The starting design is a nanobody (VHH) set against a putative sterol carrier protein from Brevibacillus, and the modelling cannot place it on that target with any confidence. All structures and binding outcomes described here are computed predictions, and none has been measured in an assay.

Target sequence: MLQELETLADRINQDPSTIEGWLAVYQFDVSGERGGTYQVRFCDNQVQVMEGNSNQAQCTLQLSDTNFAKLLRKQLNPTAAVMLGKIKIKGDITLALQLQRLLA

Starting binder sequence: EVQLVESGGGLVQPGGSLRLSCAASGFTFSPVVMAWYRQAPGKGRELVAGIILGRYIAYADSVKGRFTISRDNAKNTLYLQMNSLRPEDTAVYYCAAAEMRGGVYTGNFHWGQGTLVTVSS

Modelled complex:
Amino acid sequence: MLQELETLADRINQDPSTIEGWLAVYQFDVSGERGGTYQVRFCDNQVQVMEGNSNQAQCTLQLSDTNFAKLLRKQLNPTAAVMLGKIKIKGDITLALQLQRLLA
Amino acid sequence: EVQLVESGGGLVQPGGSLRLSCAASGFTFSPVVMAWYRQAPGKGRELVAGIILGRYIAYADSVKGRFTISRDNAKNTLYLQMNSLRPEDTAVYYCAAAEMRGGVYTGNFHWGQGTLVTVSS
């Protein structure tokens, strides 16, 4: 799953106008065999992907490896996924909705 | 203590209308998600409609165009206007609201006791 996140981050960093002014740390707790703990940091018009939980995250998204793959491929509606329990959000849900602009 | 109390269910003929209400109380922090779910006999609970931050709305395909969800934040009440009712809408309808701890959404829901809607000739 890390490689898919890094691919998304590289795409955004090639044209960071879509994240101008963003300042947040997101955490993804991904369950399943391909899962892991990942952090995505938005700062200074750049996206940084990190493995683990070494930073304080303002928003944590918890989901399966299958649903995470669908989310990154824009095959999962984030609003419906939250309501169906496919994505559990802890923390600032406004930040989760802001992230939807990149993944929907 | 958080309580969700549904009302407005009943028996109605096909093509009729009902308005469900869910009175929410006991929240220290306003729930960021509220939703209606339903469960027909012998079936699993399914999403009917949901609203996030009083703004972002989703409907099940089967009710789209017929049902309208709304929320009155001042009264802390969730509504479901159900029009053009069909026999397949027969179910117990449950109000759900985000569990909040210290102003933070936990990822879990509080549930009401449900209100029965029967659509039959």

Residues are numbered sequentially along each chain, not by an antibody scheme. Every substitution is made in the binder, and each round is compared with the parent sequence, meaning the best design up to that point.

## Round 1: positions 53, 105 and 107

The substitutions are L to I at position 53 in CDR2, with Y to W at position 105 and G to R at position 107 in CDR3. The old residues have no assignable contacts, since the parent has no reliable placement. This variant is predicted to bind the target about equally well, and the starting design remains the parent sequence.

In the variant, I53 rests on target T94. W105 lies against target V82 and I93 and forms a backbone-to-backbone hydrogen bond with target I89, while R107 covers target M83, L84 and G85. Plausible as these contacts look, they bring no clear computed gain.

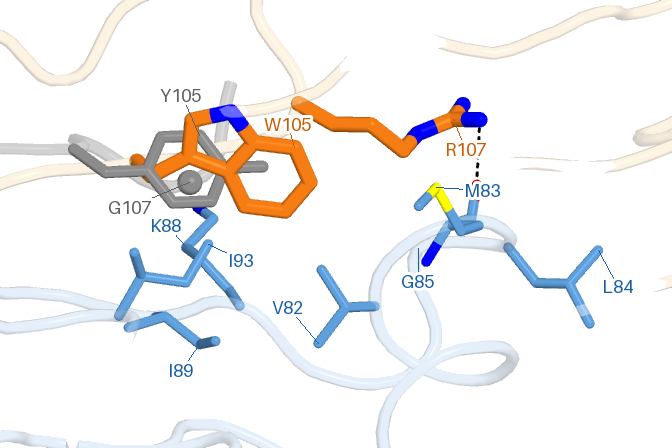
Y to W at position 105 and G to R at position 107, with old side chains in gray, new ones in orange, and target V82, M83, L84, G85, I89 and I93 in blue. The close-ups each come from a single predicted structure, whose polar contacts are dashed; only those that persist from model to model count as bonds in the text.

## Round 2: position 32

The substitution is V to D at position 32 in CDR1, again with no dependable picture of what the old residue touches. Computed against the parent sequence, the outcome is positive for binding, and D32 is carried forward.

The aspartate makes no consistent contact with the target. Trading a hydrophobic side chain for a charged one might alter how the loop sits, but the contacts do not explain the gain.

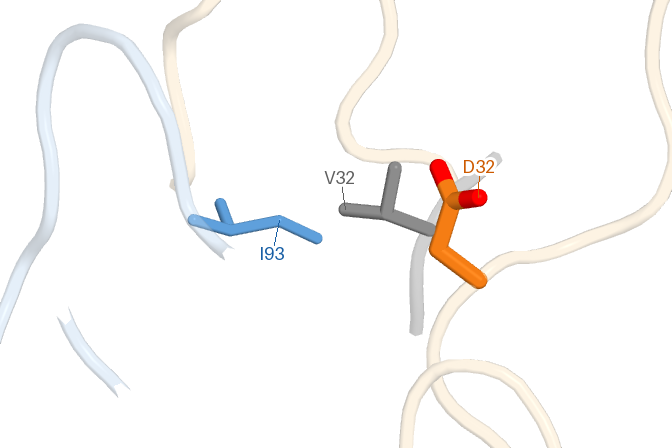
V to D at position 32, shown with target I93.

## Round 3: position 58

This round makes A to L at position 58 in CDR2, where the alanine sits against T79 and A80 on a target helix. With L58, the binder is expected to grip the target less well, so the alanine stays.

The variant can no longer be placed confidently. One possible reading is that the branched leucine fits poorly where a methyl group lies close to the helix, though this need not apply to every larger side chain.

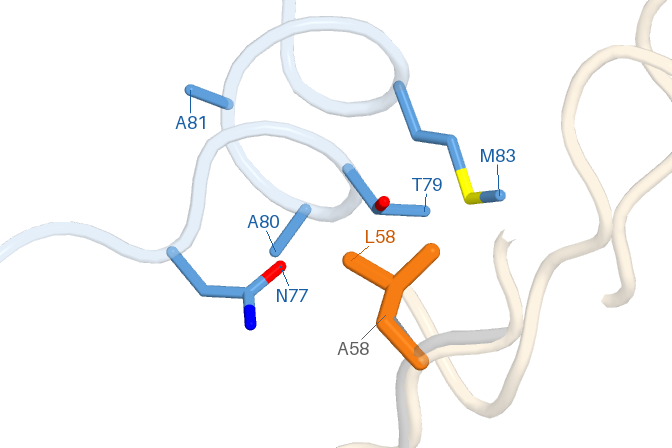
A to L at position 58, laid onto the parent's pose, with target N77, T79, A80, A81 and M83.

## Round 4: positions 53 and 105

L to G at position 53 comes with Y to I at position 105. In the parent, L53 touches target I93 and T94. Y105 leans on target V82, hydrogen-bonds to its backbone, and pairs main chain to main chain with target I89. The double variant is predicted to bind far worse and is dropped.

No reliable binding position remains. Glycine removes a hydrophobic side chain and makes the loop more flexible, while isoleucine lacks tyrosine's ring and hydroxyl. Either change could be responsible, and this round cannot separate them.

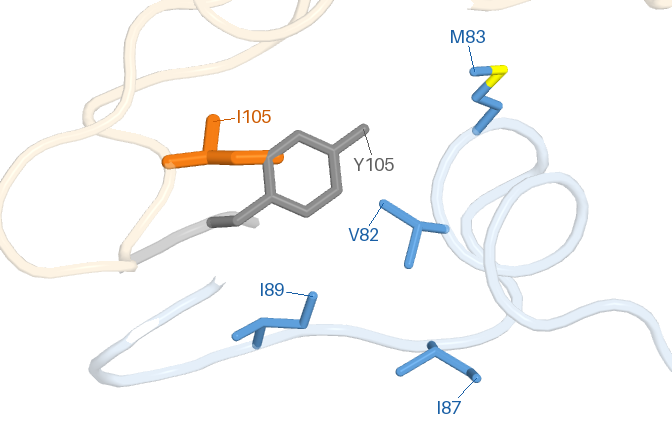
Y to I at position 105, laid onto the parent's pose, with target V82, M83, I87 and I89.

## Round 5: positions 103 and 109

Both substitutions fall in CDR3: G to N at position 103 and F to Y at position 109. G103 shares a backbone hydrogen bond with target G91, and F109 rests on target M83. Relative to the parent sequence, the computed outcome is strongly positive for binding, and both are carried forward.

N103 keeps the bond to target G91. Y109 stays on target M83 and adds a hydrogen bond to its backbone. Elsewhere, binder V33 now meets target M83, and binder Y105 reaches target I93 while losing its hydrogen bond to V82. The new hydroxyl at 109 is an attractive explanation, since it adds a polar anchor without giving up the ring, but replacing a flexible glycine may also steady the loop.

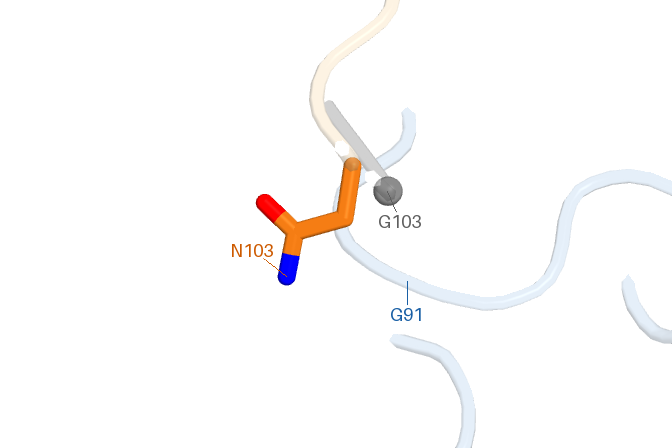
G to N at position 103, shown with target G91.

## Round 6: position 54

The substitution is G to N at position 54, a CDR2 residue with no persistent target contact. With N54, the modelled grip on the target is weaker, and the glycine is retained.

The asparagine finds no partner either. Binder V33 comes away from target M83, and binder N103 loses its backbone bond to target G91. Glycine may allow a turn in CDR2 that seats the rest of the binder, which would let it matter without touching the target.

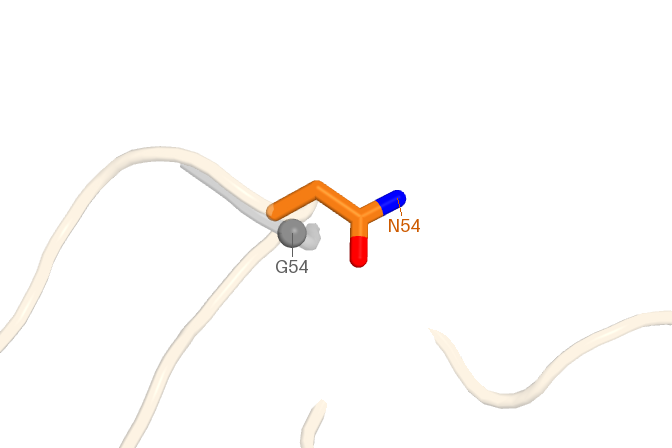
G to N at position 54, with no target residue near enough to draw.

## Round 7: position 51

This round makes I to V at position 51 in CDR2, where the isoleucine only grazes target M83. The V51 variant is predicted to bind about equally well, leaving the parent sequence unchanged.

Valine brushes target M83 in the same way. The side chain is one carbon smaller but still hydrophobic and beta-branched, and so marginal a contact seems indifferent to the change.

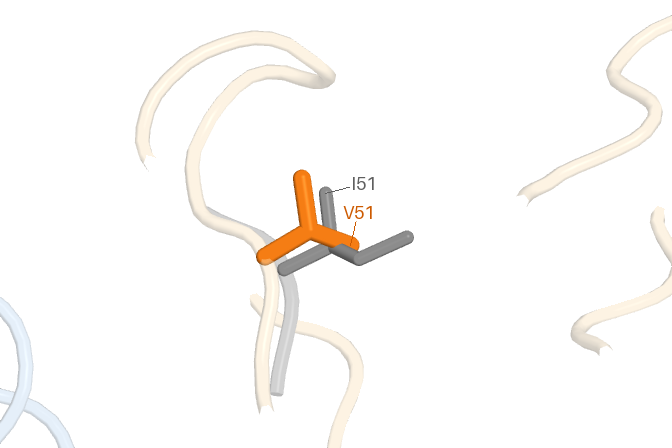
I to V at position 51, with no target residue within drawing range.

## Round 8: positions 33, 104 and 105

The substitutions are V to L at position 33 in CDR1, and V to A at position 104 and Y to H at position 105 in CDR3. In the parent, V33 contacts target M83 and V104 contacts target K90. Y105 lies on target V82 and I93, with its backbone bonded to target I89. The computed outcome against the parent is negative for binding, and none is kept.

L33 still meets target M83, but A104 only skims target I89. H105 shifts to target K88, giving up the tyrosine's hydrophobic contacts and backbone bond. A loosened CDR3 is the likely cause, as the smaller, more polar histidine should suit this patch less well, though no substitution is tested alone.

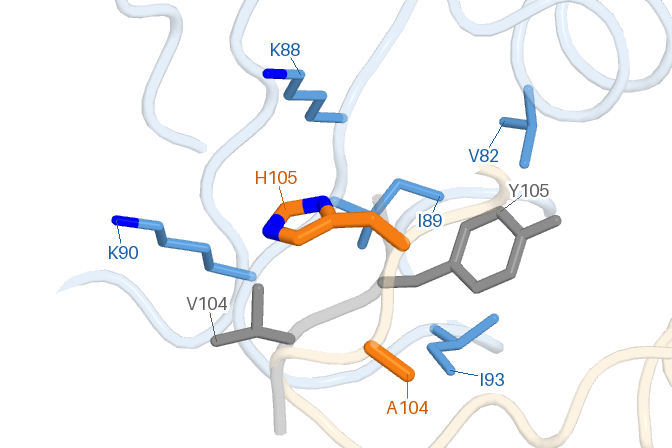
Y to H at position 105 and V to A at position 104, with target V82, K88, I89, K90 and I93.

## Round 9: positions 32, 104 and 108

D to V at position 32 restores the starting residue, alongside V to T at position 104 and N to D at position 108 in CDR3. Of the old residues, only V104 has a steady contact, with target K90. With these substitutions, the binder is predicted to grip the target better, and all three enter the parent sequence.

V32 now rests on target I93, T104 lightly touches target I89 and K90, and D108 has no regular partner. Binder Y105 regains its hydrogen bond to the target V82 backbone and also presses on I89. Binder A58 trades target T79 for M83, while binder V33 leaves target M83 and binder L47 leaves target A80.

The gain may come from a reseating that better covers the target's hydrophobic I89 and I93, but it cannot be assigned to one substitution. The aspartate from round 2 is evidently dispensable in this background.

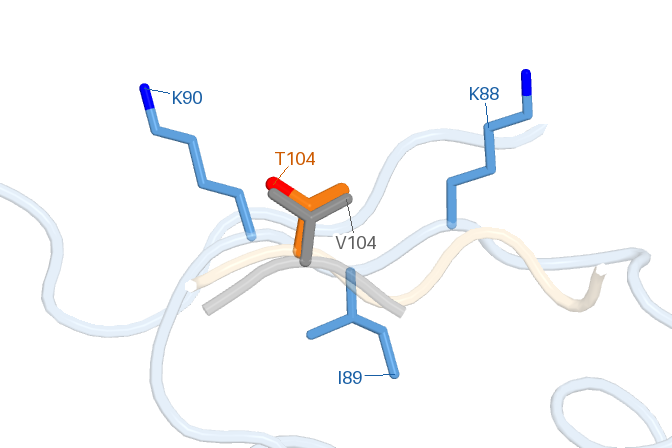
V to T at position 104, shown with target K88, I89 and K90.

## Round 10: position 29

The substitution is F to S at position 29 in CDR1, where the phenylalanine has no lasting contact with the target. Computed against the parent sequence, the outcome is flat for binding, and F29 stays.

Serine does not engage the target either, which probably explains why so large a chemical change has little effect. This does not establish that the nanobody's own stability is unaffected.

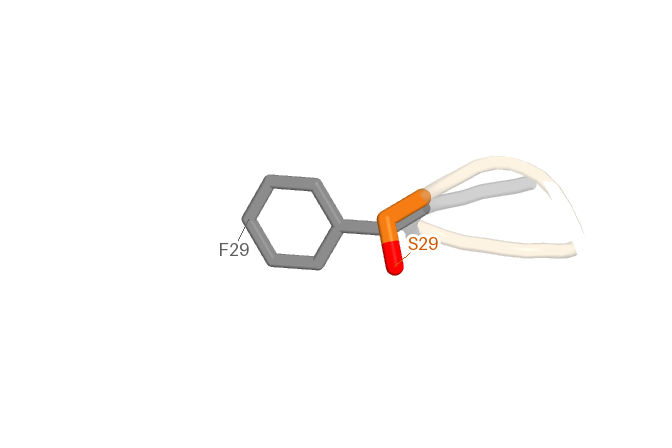
F to S at position 29, with no target residue close enough to appear.

## Round 11: position 109

This round makes Y to V at position 109. The tyrosine lies against target M83 and hydrogen-bonds to its backbone. With V109, the binder is expected to hold the target less well, and the tyrosine is retained.

Valine makes no steady contact, and binder A58 also loses touch with target A80. The short side chain apparently cannot span the gap to target M83. This supports a role for Y109, although it does not distinguish the ring's contribution from the hydroxyl's.

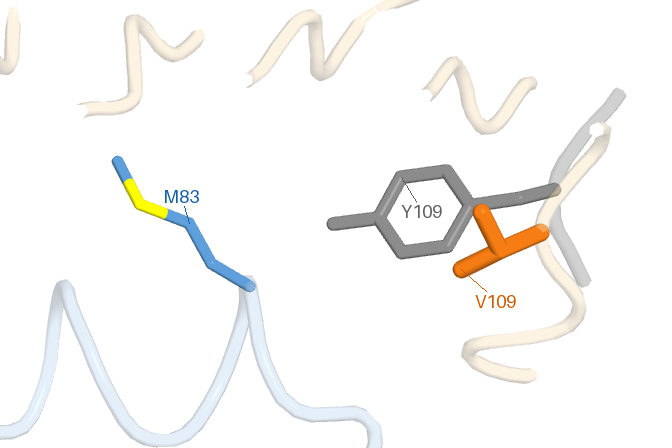
Y to V at position 109, shown with target M83.

## Round 12: positions 52 and 57

I to W at position 52 is paired with I to P at position 57, both in CDR2. I52 nestles among target T79, V82, M83 and L97, whereas I57 only brushes target T79 and M83. The variant is predicted to bind far worse and is set aside.

It has no trustworthy placement on the target. Tryptophan may be too bulky for the space isoleucine fills, and proline may distort the neighbouring backbone. The loss could reflect either effect or both.

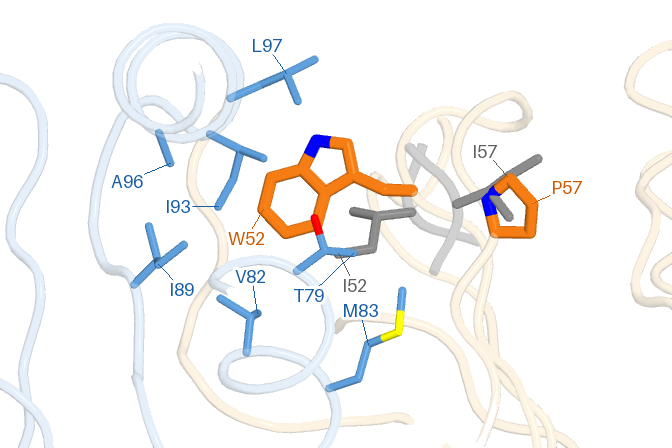
I to W at position 52 and I to P at position 57, with target residues including T79, V82, M83 and L97.

## Round 13: positions 103 and 105

The substitutions are N to E at position 103 and Y to W at position 105. N103 has its backbone bond to target G91. Y105 contacts target V82, I89 and I93 and hydrogen-bonds to the backbones of V82 and I89. Compared with the parent, the computed outcome is negative for binding, so neither is adopted.

Both new residues preserve those interactions. However, binder V32 loses target I93, while binder A58 picks up target T79. The larger ring or the added negative charge may nudge the binder out of position, but the contacts offer no firm explanation.

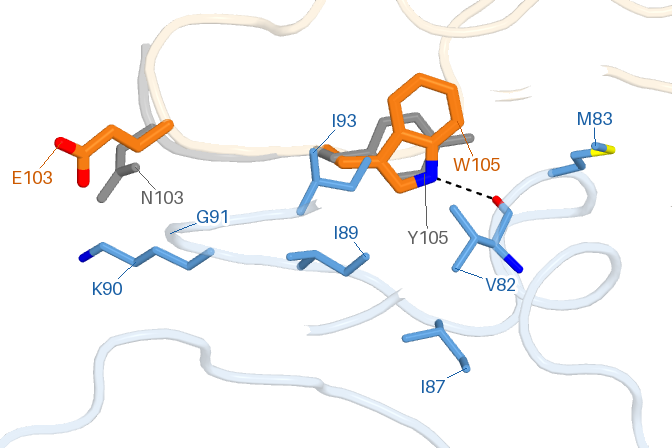
Y to W at position 105 and N to E at position 103, with target residues including V82, I89, K90, G91 and I93.

## Round 14: position 105

Y to P at position 105 is made alone, replacing the tyrosine that covers target V82, I89 and I93 and bonds to the V82 and I89 backbones. With P105, the predicted grip on the target is far weaker, and the parent sequence stands.

Proline keeps only the contact with target I93. Binder N103 also loses its bond to target G91, and binder A58 moves from target M83 to T79. Proline has neither a backbone NH nor an aromatic ring, so it probably disrupts both the pairing with the target strand and the hydrophobic contact beside it.

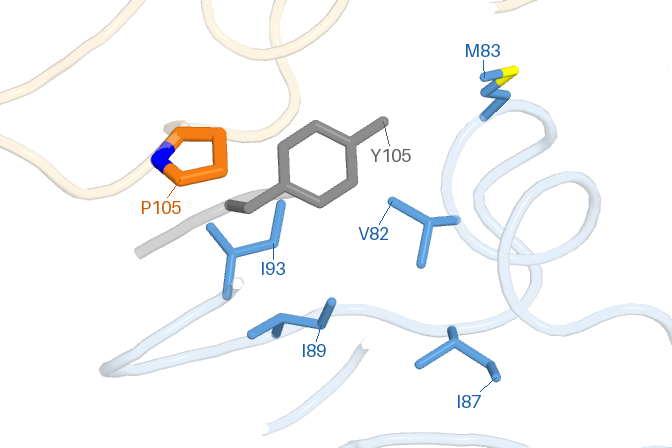
Y to P at position 105, with target V82, M83, I87, I89 and I93.

## Round 15: positions 56 and 58

This CDR2 round combines Y to L at position 56 with A to Y at position 58. Y56 rests on target L97, and A58 on target A80 and M83. The variant is expected to bind about as well as the parent and is not carried forward.

L56 touches target L97 and Q100, Y58 spreads over target N77, T79, A80 and M83, and binder L53 gains target L97. The broader footprint brings no clear predicted benefit. Since tyrosine is accommodated at 58 here, size alone is unlikely to explain round 3, and side-chain shape or the surrounding sequence may matter.

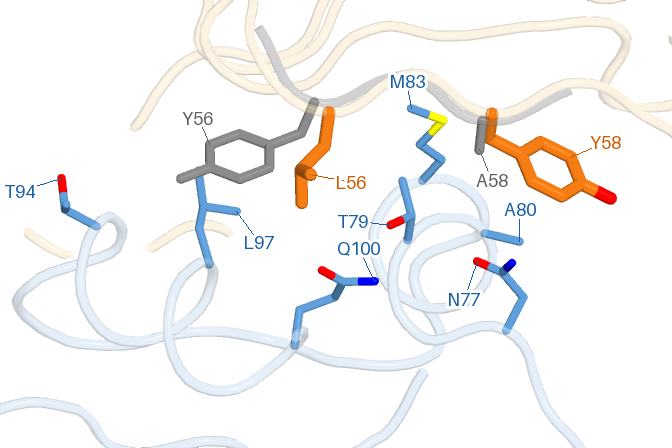
A to Y at position 58 and Y to L at position 56, with target residues including N77, T79, A80, M83, L97 and Q100.

## Round 16: positions 52 and 105

I to N at position 52 comes with Y to D at position 105. I52 sits among target T79, V82, M83 and L97, and Y105 lies on target V82, I89 and I93 with its hydrogen bonds intact. Against the parent sequence, the computed outcome is strongly negative for binding, and both are rejected.

The binder again lacks a dependable placement. Both substitutions put small polar or charged groups against a largely hydrophobic surface, where shedding their water is probably costly. Their separate shares of the loss are unknown.

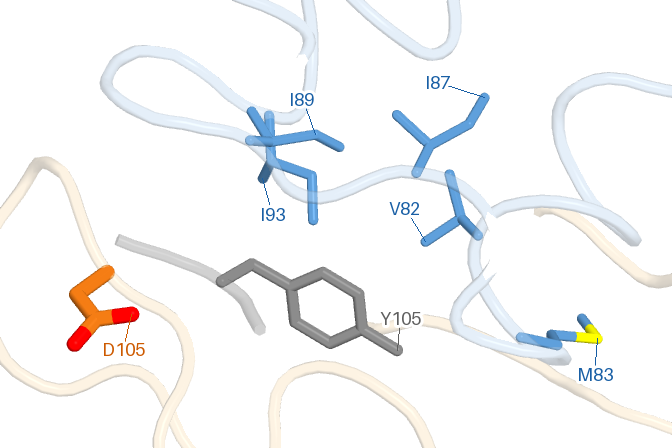
Y to D at position 105, laid onto the parent's pose, with target V82, M83, I87, I89 and I93.

## The resulting design and the target's preferences

The best design is the one from round 9. It is predicted to bind far better than the start, with moderate confidence in the modelled interface. Its net substitutions all lie in CDR3: G to N at position 103, V to T at position 104, N to D at position 108 and F to Y at position 109.

Final binder sequence: EVQLVESGGGLVQPGGSLRLSCAASGFTFSPVVMAWYRQAPGKGRELVAGIILGRYIAYADSVKGRFTISRDNAKNTLYLQMNSLRPEDTAVYYCAAAEMRGNTYTGDYHWGQGTLVTVSS

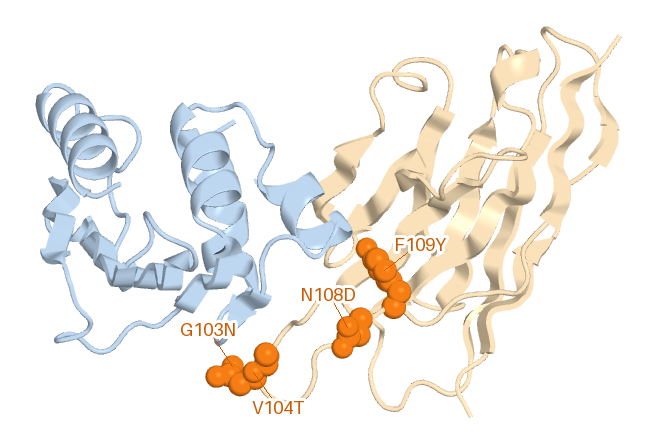
The whole final complex, with the target in pale blue, the binder in pale orange and the side chains that differ from the start as orange spheres.

The predictions favor a binder that covers the hydrophobic surface formed by target V82, M83, L84, I89, I93 and L97 while hydrogen-bonding to the exposed backbone around it. In CDR3, they favor tyrosine at 105, which combines ring contact with bonds to the target V82 and I89 backbones, and tyrosine at 109, which reaches both the side chain and backbone of target M83. Single substitutions support the importance of both positions. Binder position 103 bonds to target G91 through its main chain, with asparagine in the best design.

In CDR2, the modelled interface centres on a medium-sized hydrophobic residue, I52, although it is only ever changed alongside another position. Binder V32 and L53 add cover on target I93, binder Y56 on target L97, and binder A58 on target A80 and M83. From the binder framework, L47 lies on target M83 and L84 and Y37 bonds to the M83 backbone, but neither is varied.

The predictions disfavor proline at binder position 105, valine at 109, asparagine at 54 and leucine at 58. Less directly, the combined substitutions argue against bulky or polar residues at 52, glycine at 53, proline at 57, and smaller or charged replacements at 105. The changes tried at 29 and 51, and the wider footprint at 56 and 58, offer no clear predicted gain.